# Point mutations in a minibinder against FabZ

The target was the bacterial 3-hydroxyacyl-ACP dehydratase FabZ.

Target sequence: MSDALLNREGIEALIPHREPFIFVDRIVELEYGQRAVGIMDDVGAHHEHVLSGHFPGFPVLPGAIIVEAVAEVGGVAALGMPENSGKIAMLTGLDKWRFRHPARPGDELRLEAEVIRYRRGFGRAAGRASIDGKLCASGEISFAIVDRPEGL

Starting binder sequence: GKDFDSSDEESVLKSALKAFYRNFGSEFGDDDFDFSSFLNFDFDENPEVLAKLMELFKEFMKEFFDAPDEEVPEVAKEFFKEFFKILRKYSN

Predicted structure:
Amino acid sequence: MSDALLNREGIEALIPHREPFIFVDRIVELEYGQRAVGIMDDVGAHHEHVLSGHFPGFPVLPGAIIVEAVAEVGGVAALGMPENSGKIAMLTGLDKWRFRHPARPGDELRLEAEVIRYRRGFGRAAGRASIDGKLCASGEISFAIVDRPEGL
Amino acid sequence: GKDFDSSDEESVLKSALKAFYRNFGSEFGDDDFDFSSFLNFDFDENPEVLAKLMELFKEFMKEFFDAPDEEVPEVAKEFFKEFFKILRKYSN
């Protein structure tokens, strides 16, 4: 069932991402500091200009956008912890990413992030994206929780 | 500019390494790291140095998470030594 724990507004309250680089529409499972599951409701609805060029006649969501979307889900899990209030999460590394089933316009993409290790403001998470149980992408992300940049 | 696009790689590296130094510098007892030389380095004239430092940082992050807790301070200290060695090699 797709009753959301967080809608877009709730996600934006936790992570700094905004259009055109916010890709998660809702959060449907959430354990702060441990894991989260998000949904991109329609791969084609928000990325038409990217998909028209990738690839003409055969639109496929770029793997880089899938990775970013998974990272946003991981950010919700990490930044929702009380000690991280008012901070931001910065992507510091990607590892073991593999891309399998393509994500195409009309698909609903399930995005999973599970924190493997969190160490003094730095973390590593397992990420996964799927459509109807078919694996689209999997890998690991590393991130740093940092203070908001000075001067902002 | 906070979405990690390729034009912001240098900014991300600076922010992440600044956070590492702040979070671990005092614990390691090494307050003498000259972080300002990194922040002032001209990566526009040396784009290949940025790529090299990004690769070094990626390998450091793997080691950082794999090391036993008691070894983490030394792992971080060795990374900063190598990082600044590279910067000095390509300065001027």

All structures and binding effects described here are computed predictions, and none was measured.

## Asp3Gln

For Asp3Gln, predicted binding to the target was steady. The mutation removed a negative charge from the binder's N-terminal loop. Neither the starting design nor the mutant could be placed reliably on FabZ, so there were no contacts to compare. The starting design remained the template, the best design so far and the basis of the next mutant.

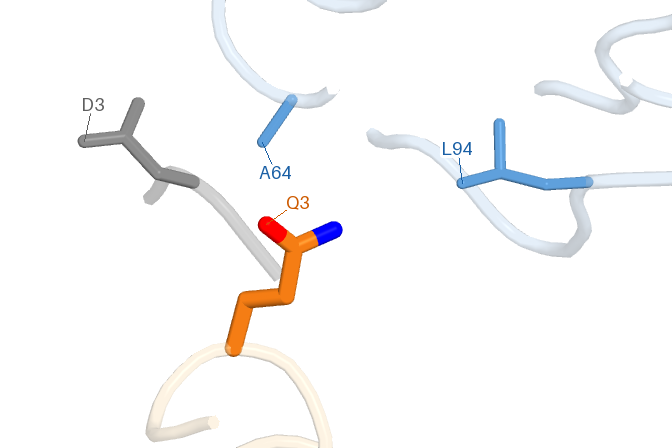
Asp3Gln near target Ala64 and Leu94, with the earlier binder overlaid on the new pose, the old side chain in gray, the new one in orange and target residues in blue. The close-ups each come from a single predicted structure, whose polar contacts are dashed; the discussion ignores those that don't recur across predictions.

## Lys58Arg

Relative to the template, Lys58Arg did essentially nothing to predicted binding. It kept the positive charge at this position in helix 3 of the binder. Lys58 had no defined contacts because the template's pose was uncertain, and Arg58 made no consistent contact with the target. The mutation was not retained.

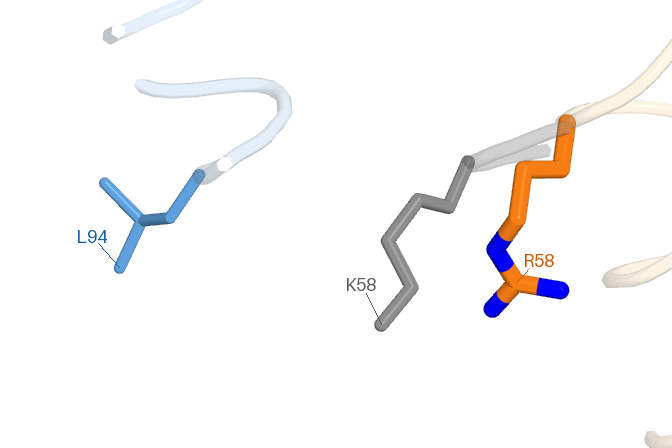
Lys58Arg shown with target Leu94.

## Phe57Tyr

With Phe57Tyr, engagement with the target was predicted to be preserved. Tyrosine added a hydroxyl group to an aromatic ring in helix 3. The binder's placement was as uncertain afterwards as before, so the result said little about the chemistry this position needed. The template kept Phe57.

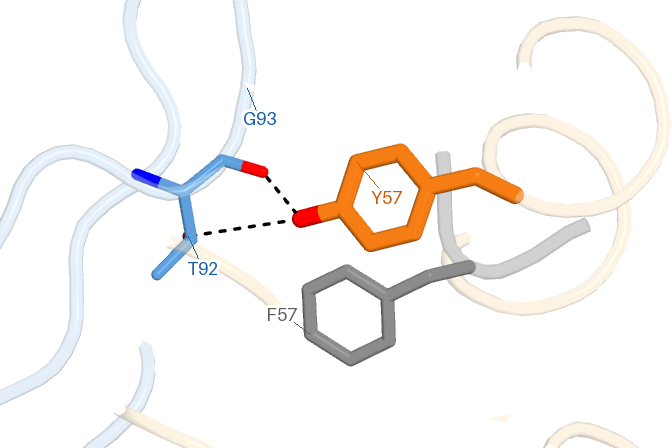
Phe57Tyr shown with target Thr92 and Gly93.

## Asp69Glu

With Asp69Glu, the binder appeared in the model to bind just as tightly. The mutation lengthened an acidic side chain in helix 4 by one methylene group. No dependable pose emerged with either residue, and the mutation was set aside.

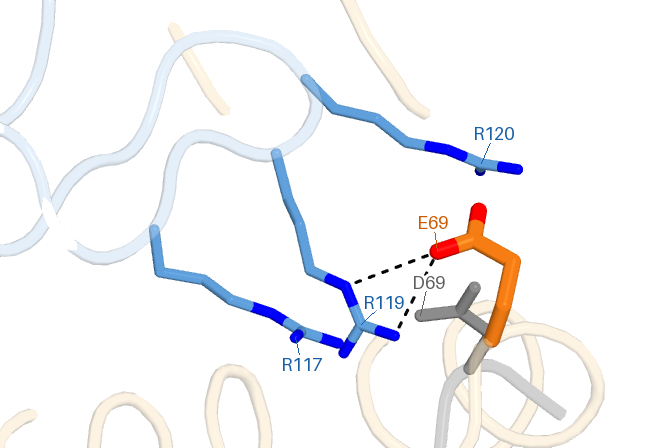
Asp69Glu shown with target Arg117, Arg119 and Arg120.

## Asp3Asn

With Asp3Asn, the predicted association with the target seemed to hold. Asparagine neutralized the loop position while keeping the size of aspartate, but the binder still lacked a settled pose. Together with Asp3Gln, this suggested that the charge at position 3 was not the main obstacle to docking. The template was unchanged.

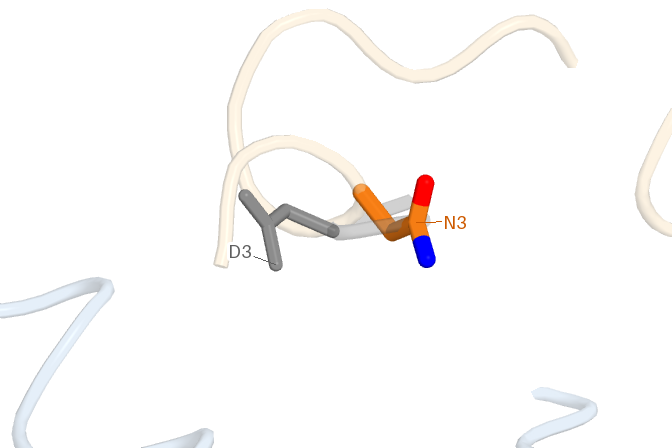
Asp3Asn, with the earlier binder overlaid on the new pose and no target residue near enough to be drawn.

## Asp8Phe

Predicted affinity after Asp8Phe stood above that of the template. Where the Asp8 design had no reliable pose, the mutant docked with Phe8, in helix 1, against target Ala64, Leu91 and Leu94. These residues form a nonpolar patch where a helix of FabZ meets a strand. A carboxylate is costly to strip of water on such a surface, whereas a phenyl ring benefits from burial, so the new side chain probably served as a hydrophobic anchor. Asp8Phe became the template.

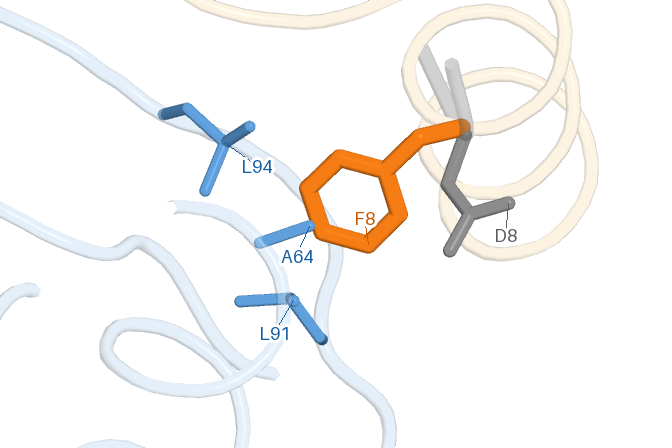
Asp8Phe with target Ala64, Leu91 and Leu94, the earlier binder overlaid on the new pose.

## Ser15Thr

For Ser15Thr, predicted binding to the target was lower. In the template, Ser15 of helix 1 only grazed target Met90, Leu91 and Thr92. With threonine there, the binder could no longer be placed with confidence. The added methyl group may have crowded the target strand, and branching at the beta carbon is also less favorable in a helix, although neither cause could be confirmed without a pose. Ser15 was kept.

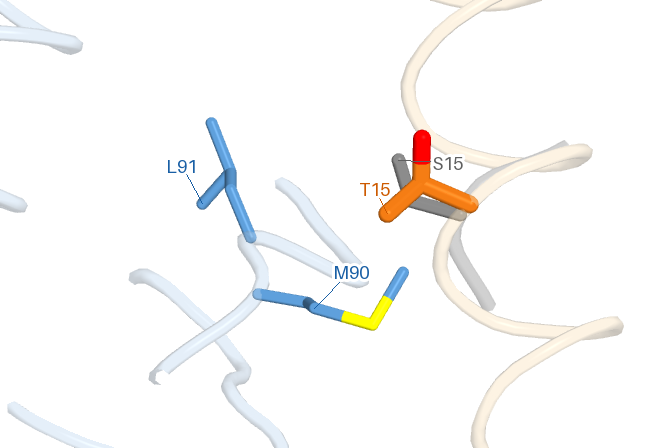
Ser15Thr with target Met90 and Leu91, the mutant overlaid on the template's pose.

## Arg22Gln

Arg22Gln made essentially no difference to predicted binding relative to the template. Arg22, in helix 1, had rested against target Val146 and Pro149 and formed a hydrogen bond to the backbone of Asp147. Gln22 kept that bond and lay against Val146 and Asp147, suggesting that a neutral polar side chain could do the same job.

The pose also shifted. Binder Ser15 gained packing with target Met90, and binder Asn23 formed hydrogen bonds with target Arg120, while binder Phe4 lost its contacts with Ala64, Val67 and Leu94. These gains and losses may have cancelled. The mutation was not carried forward.

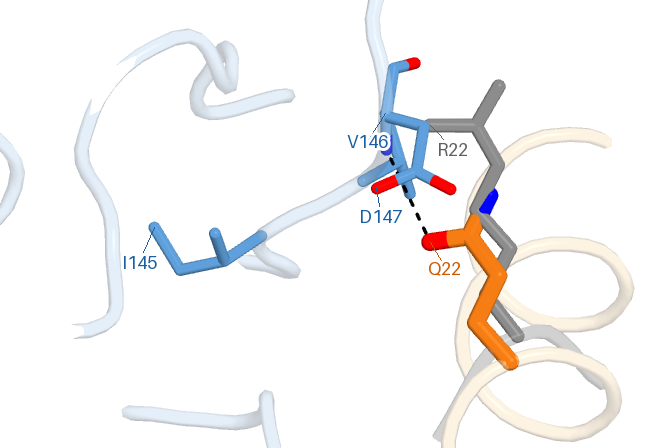
Arg22Gln shown with target Ile145, Val146 and Asp147.

## Asn23Asp

With Asn23Asp, engagement with the target was predicted to be severely impaired. Asn23, in helix 1, had packed against target Phe122, and the mutant had no reliable pose. Aspartate is almost the same shape as asparagine, so the likelier causes were the new negative charge beside an aromatic ring or the loss of the amide as a hydrogen-bond donor. The nearby positive charge of target Arg120 evidently did not compensate. The mutation was discarded.

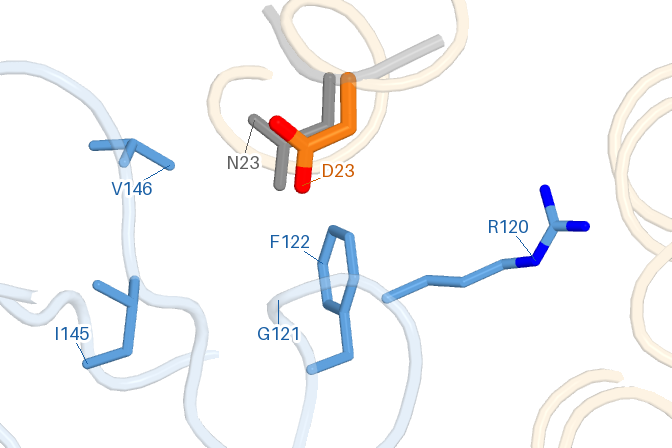
Asn23Asp with target Arg120, Gly121, Phe122, Ile145 and Val146, the mutant overlaid on the template's pose.

## Phe57Asn

With Phe57Asn, the binder was predicted to bind the target much more tightly. Phe57, in helix 3, had made only marginal contact with target Thr92, whereas Asn57 formed a hydrogen bond to that residue's backbone. Packing also appeared elsewhere, between binder Ser15 and target Met90, binder Met61 and target Ser142, and binder Phe64 and target Arg119.

An exposed strand backbone offers polar groups that an amide can pair with and a phenyl ring cannot. The smaller residue may also have let helix 3 settle closer to the target. The earlier tyrosine had kept the ring's bulk and brought no gain, although it was tested before the binder had a defined pose. The template now carried Asp8Phe/Phe57Asn.

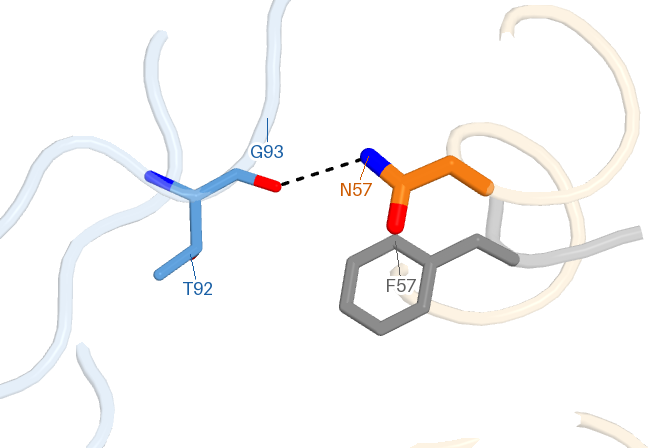
Phe57Asn shown with target Thr92 and Gly93.

## Asn23Arg

With Asn23Arg, the predicted association with the target seemed to improve. Arg23 kept the packing against target Phe122 that Asn23 had made and added a hydrogen bond to the backbone of target Arg120. The neighboring binder residue, Arg22, lost its contact with Val146.

Arginine's long side chain can lie along an aromatic ring and still donate a hydrogen bond to a backbone carbonyl. The order at this position, arginine above asparagine and asparagine well above aspartate, was consistent with a site that favored a donor and tolerated an acid poorly. The template became Asp8Phe/Asn23Arg/Phe57Asn.

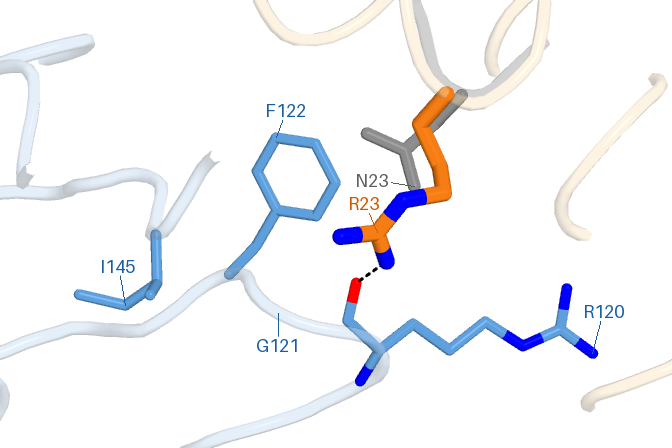
Asn23Arg shown with target Arg120, Gly121, Phe122 and Ile145.

## Val12Ile

Predicted affinity after Val12Ile stood level with that of the template. Both side chains extended from helix 1 onto target Leu91, Thr92, Gly93 and Leu94. The extra carbon of isoleucine was accommodated but reached no new residue, suggesting that valine already covered this stretch of strand adequately. Val12 was retained.

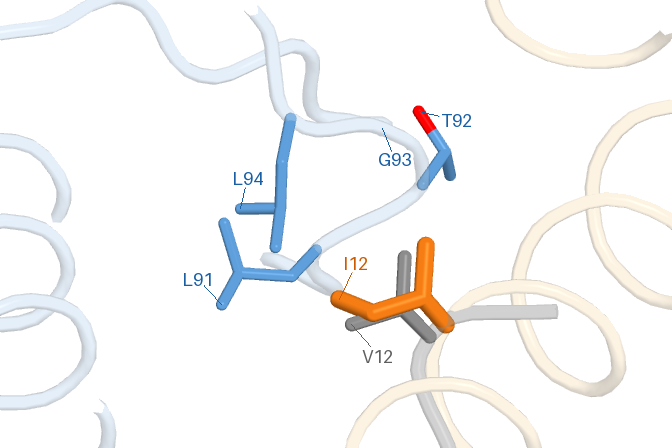
Val12Ile shown with target Leu91, Thr92, Gly93 and Leu94.

## Val72Glu

For Val72Glu, computed binding to the target was steady. Val72, in helix 4, had packed against target Arg120, and Glu72 instead formed salt bridges with Arg119 and Arg120. However, binder Arg23 now lay close to the like charge of Arg120. Packing was also lost between binder Ala19 and target Phe122, binder Phe64 and target Arg119, and binder Phe65 and target Tyr118.

The acid suited this basic loop, but the repulsion and lost packing probably offset the benefit. Salt bridges at a protein surface also tend to yield little, since water already stabilizes both charges. The template kept Val72.

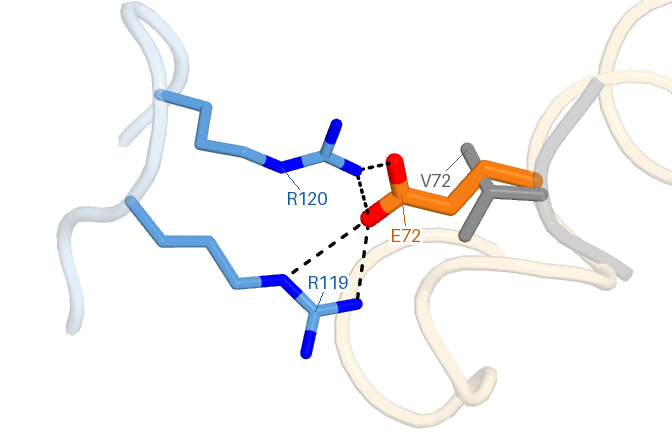
Val72Glu shown with target Arg119 and Arg120.

## Lys58Gln

Relative to the template, Lys58Gln left predicted binding essentially unchanged. Lys58 had lain against target Asp95 without forming a salt bridge, and Gln58 replaced this contact with a hydrogen bond to the backbone of Leu94. As with the earlier arginine, the exchange had no clear effect, so the position appeared tolerant of long polar side chains, charged or not. The mutation was not adopted.

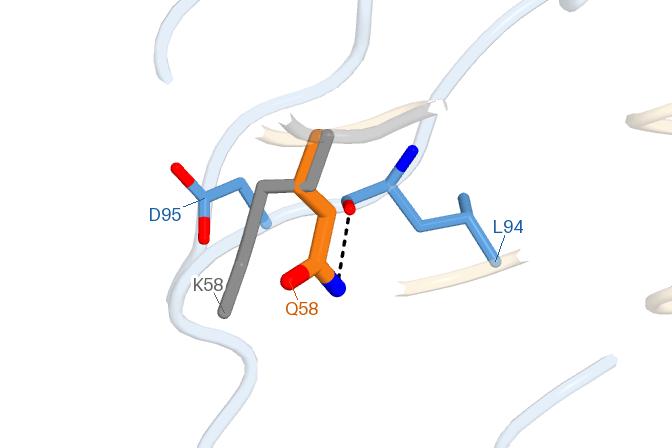
Lys58Gln shown with target Leu94 and Asp95.

## Phe20Tyr

With Phe20Tyr, engagement with the target was predicted to be impaired. Phe20, in helix 1, had packed against target Phe122. Tyr20 kept that contact and also reached Thr92, but the surrounding binder residues changed partners. Ala19 moved from target Phe122 to Met90, Met61 moved from Ser142 to Phe122, and Ser15 exchanged its packing with Met90 for a hydrogen bond to the Leu91 backbone.

The new hydroxyl made no hydrogen bond to the target. It may have been partly buried without a partner and disturbed the fit of its neighbors. Phe20 was kept.

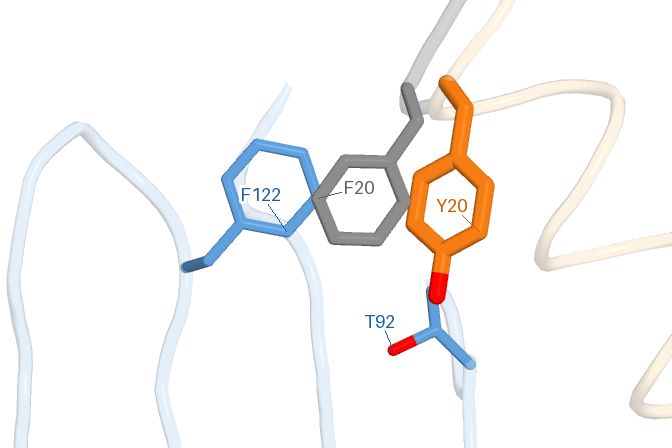
Phe20Tyr shown with target Thr92 and Phe122.

## Phe8Glu

With Phe8Glu, the binder appeared in the model to bind less tightly. Phe8 had covered target Ala64, Val67, Leu91 and Leu94. Glu8 touched only Ala64 and brought its negative charge close to target Glu68, while binder Phe4 lost contact with Gly63. Reduced hydrophobic burial and charge repulsion probably both contributed, in agreement with the poorer result for the original aspartate. The template kept Phe8.

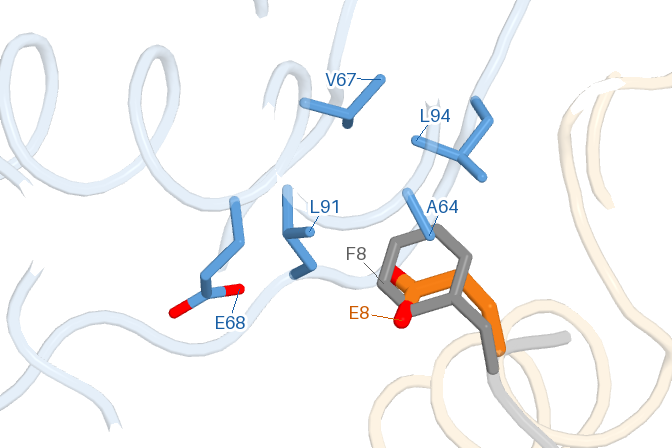
Phe8Glu shown with target Ala64, Val67, Glu68, Leu91 and Leu94.

## Final design

The best design overall was Asp8Phe/Asn23Arg/Phe57Asn. It had a confidently modelled interface and was predicted to bind far better than the starting design.

Final binder sequence: GKDFDSSFEESVLKSALKAFYRRFGSEFGDDDFDFSSFLNFDFDENPEVLAKLMELNKEFMKEFFDAPDEEVPEVAKEFFKEFFKILRKYSN

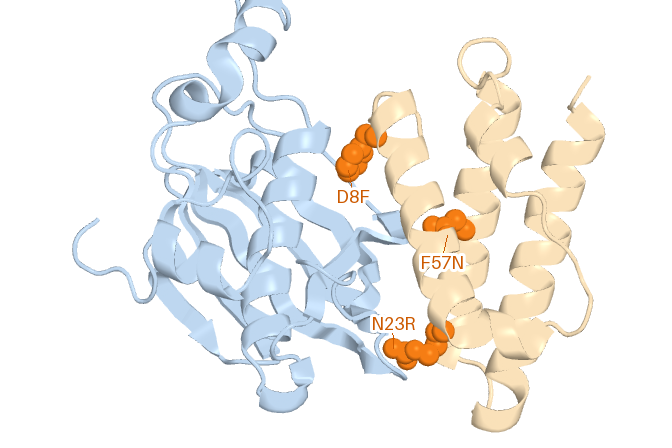
The final complex, with the target in pale blue, the binder in pale orange and the side chains that differ from the start as orange spheres.

## What the predictions favored on FabZ

At the nonpolar patch formed by target Ala64, Val67, Leu91 and Leu94, the predictions favored phenylalanine over an acid at binder position 8. Binder Phe4, which was never mutated, extended this packing to target Trp97 and Phe99. Along the target strand from Met90 to Leu94, they favored a modest hydrophobic residue at position 12 and a small serine at 15. The largest gain came from asparagine at 57, a compact amide that bonded to the Thr92 backbone.

Target Phe122 was surrounded by binder Ala19, Phe20, Arg23, Phe24, Phe64 and Phe65. Here the predictions favored an unsubstituted ring at 20 and a long hydrogen-bond donor at 23 that reached the Arg120 backbone. Binder Asp66 and Asp69 formed salt bridges with target Arg117 and Arg119, respectively, although their contribution was not isolated and a further acid at 72 added nothing. Positions 22 and 58 accepted glutamine in place of a basic residue.

The changes to avoid, according to the predictions, were an acid at 8 or 23, threonine at 15, tyrosine at 20 and a bulky phenyl ring at 57. Overall, they favored hydrophobic cover for the nonpolar surfaces of FabZ, combined with polar side chains that paired with its exposed backbone.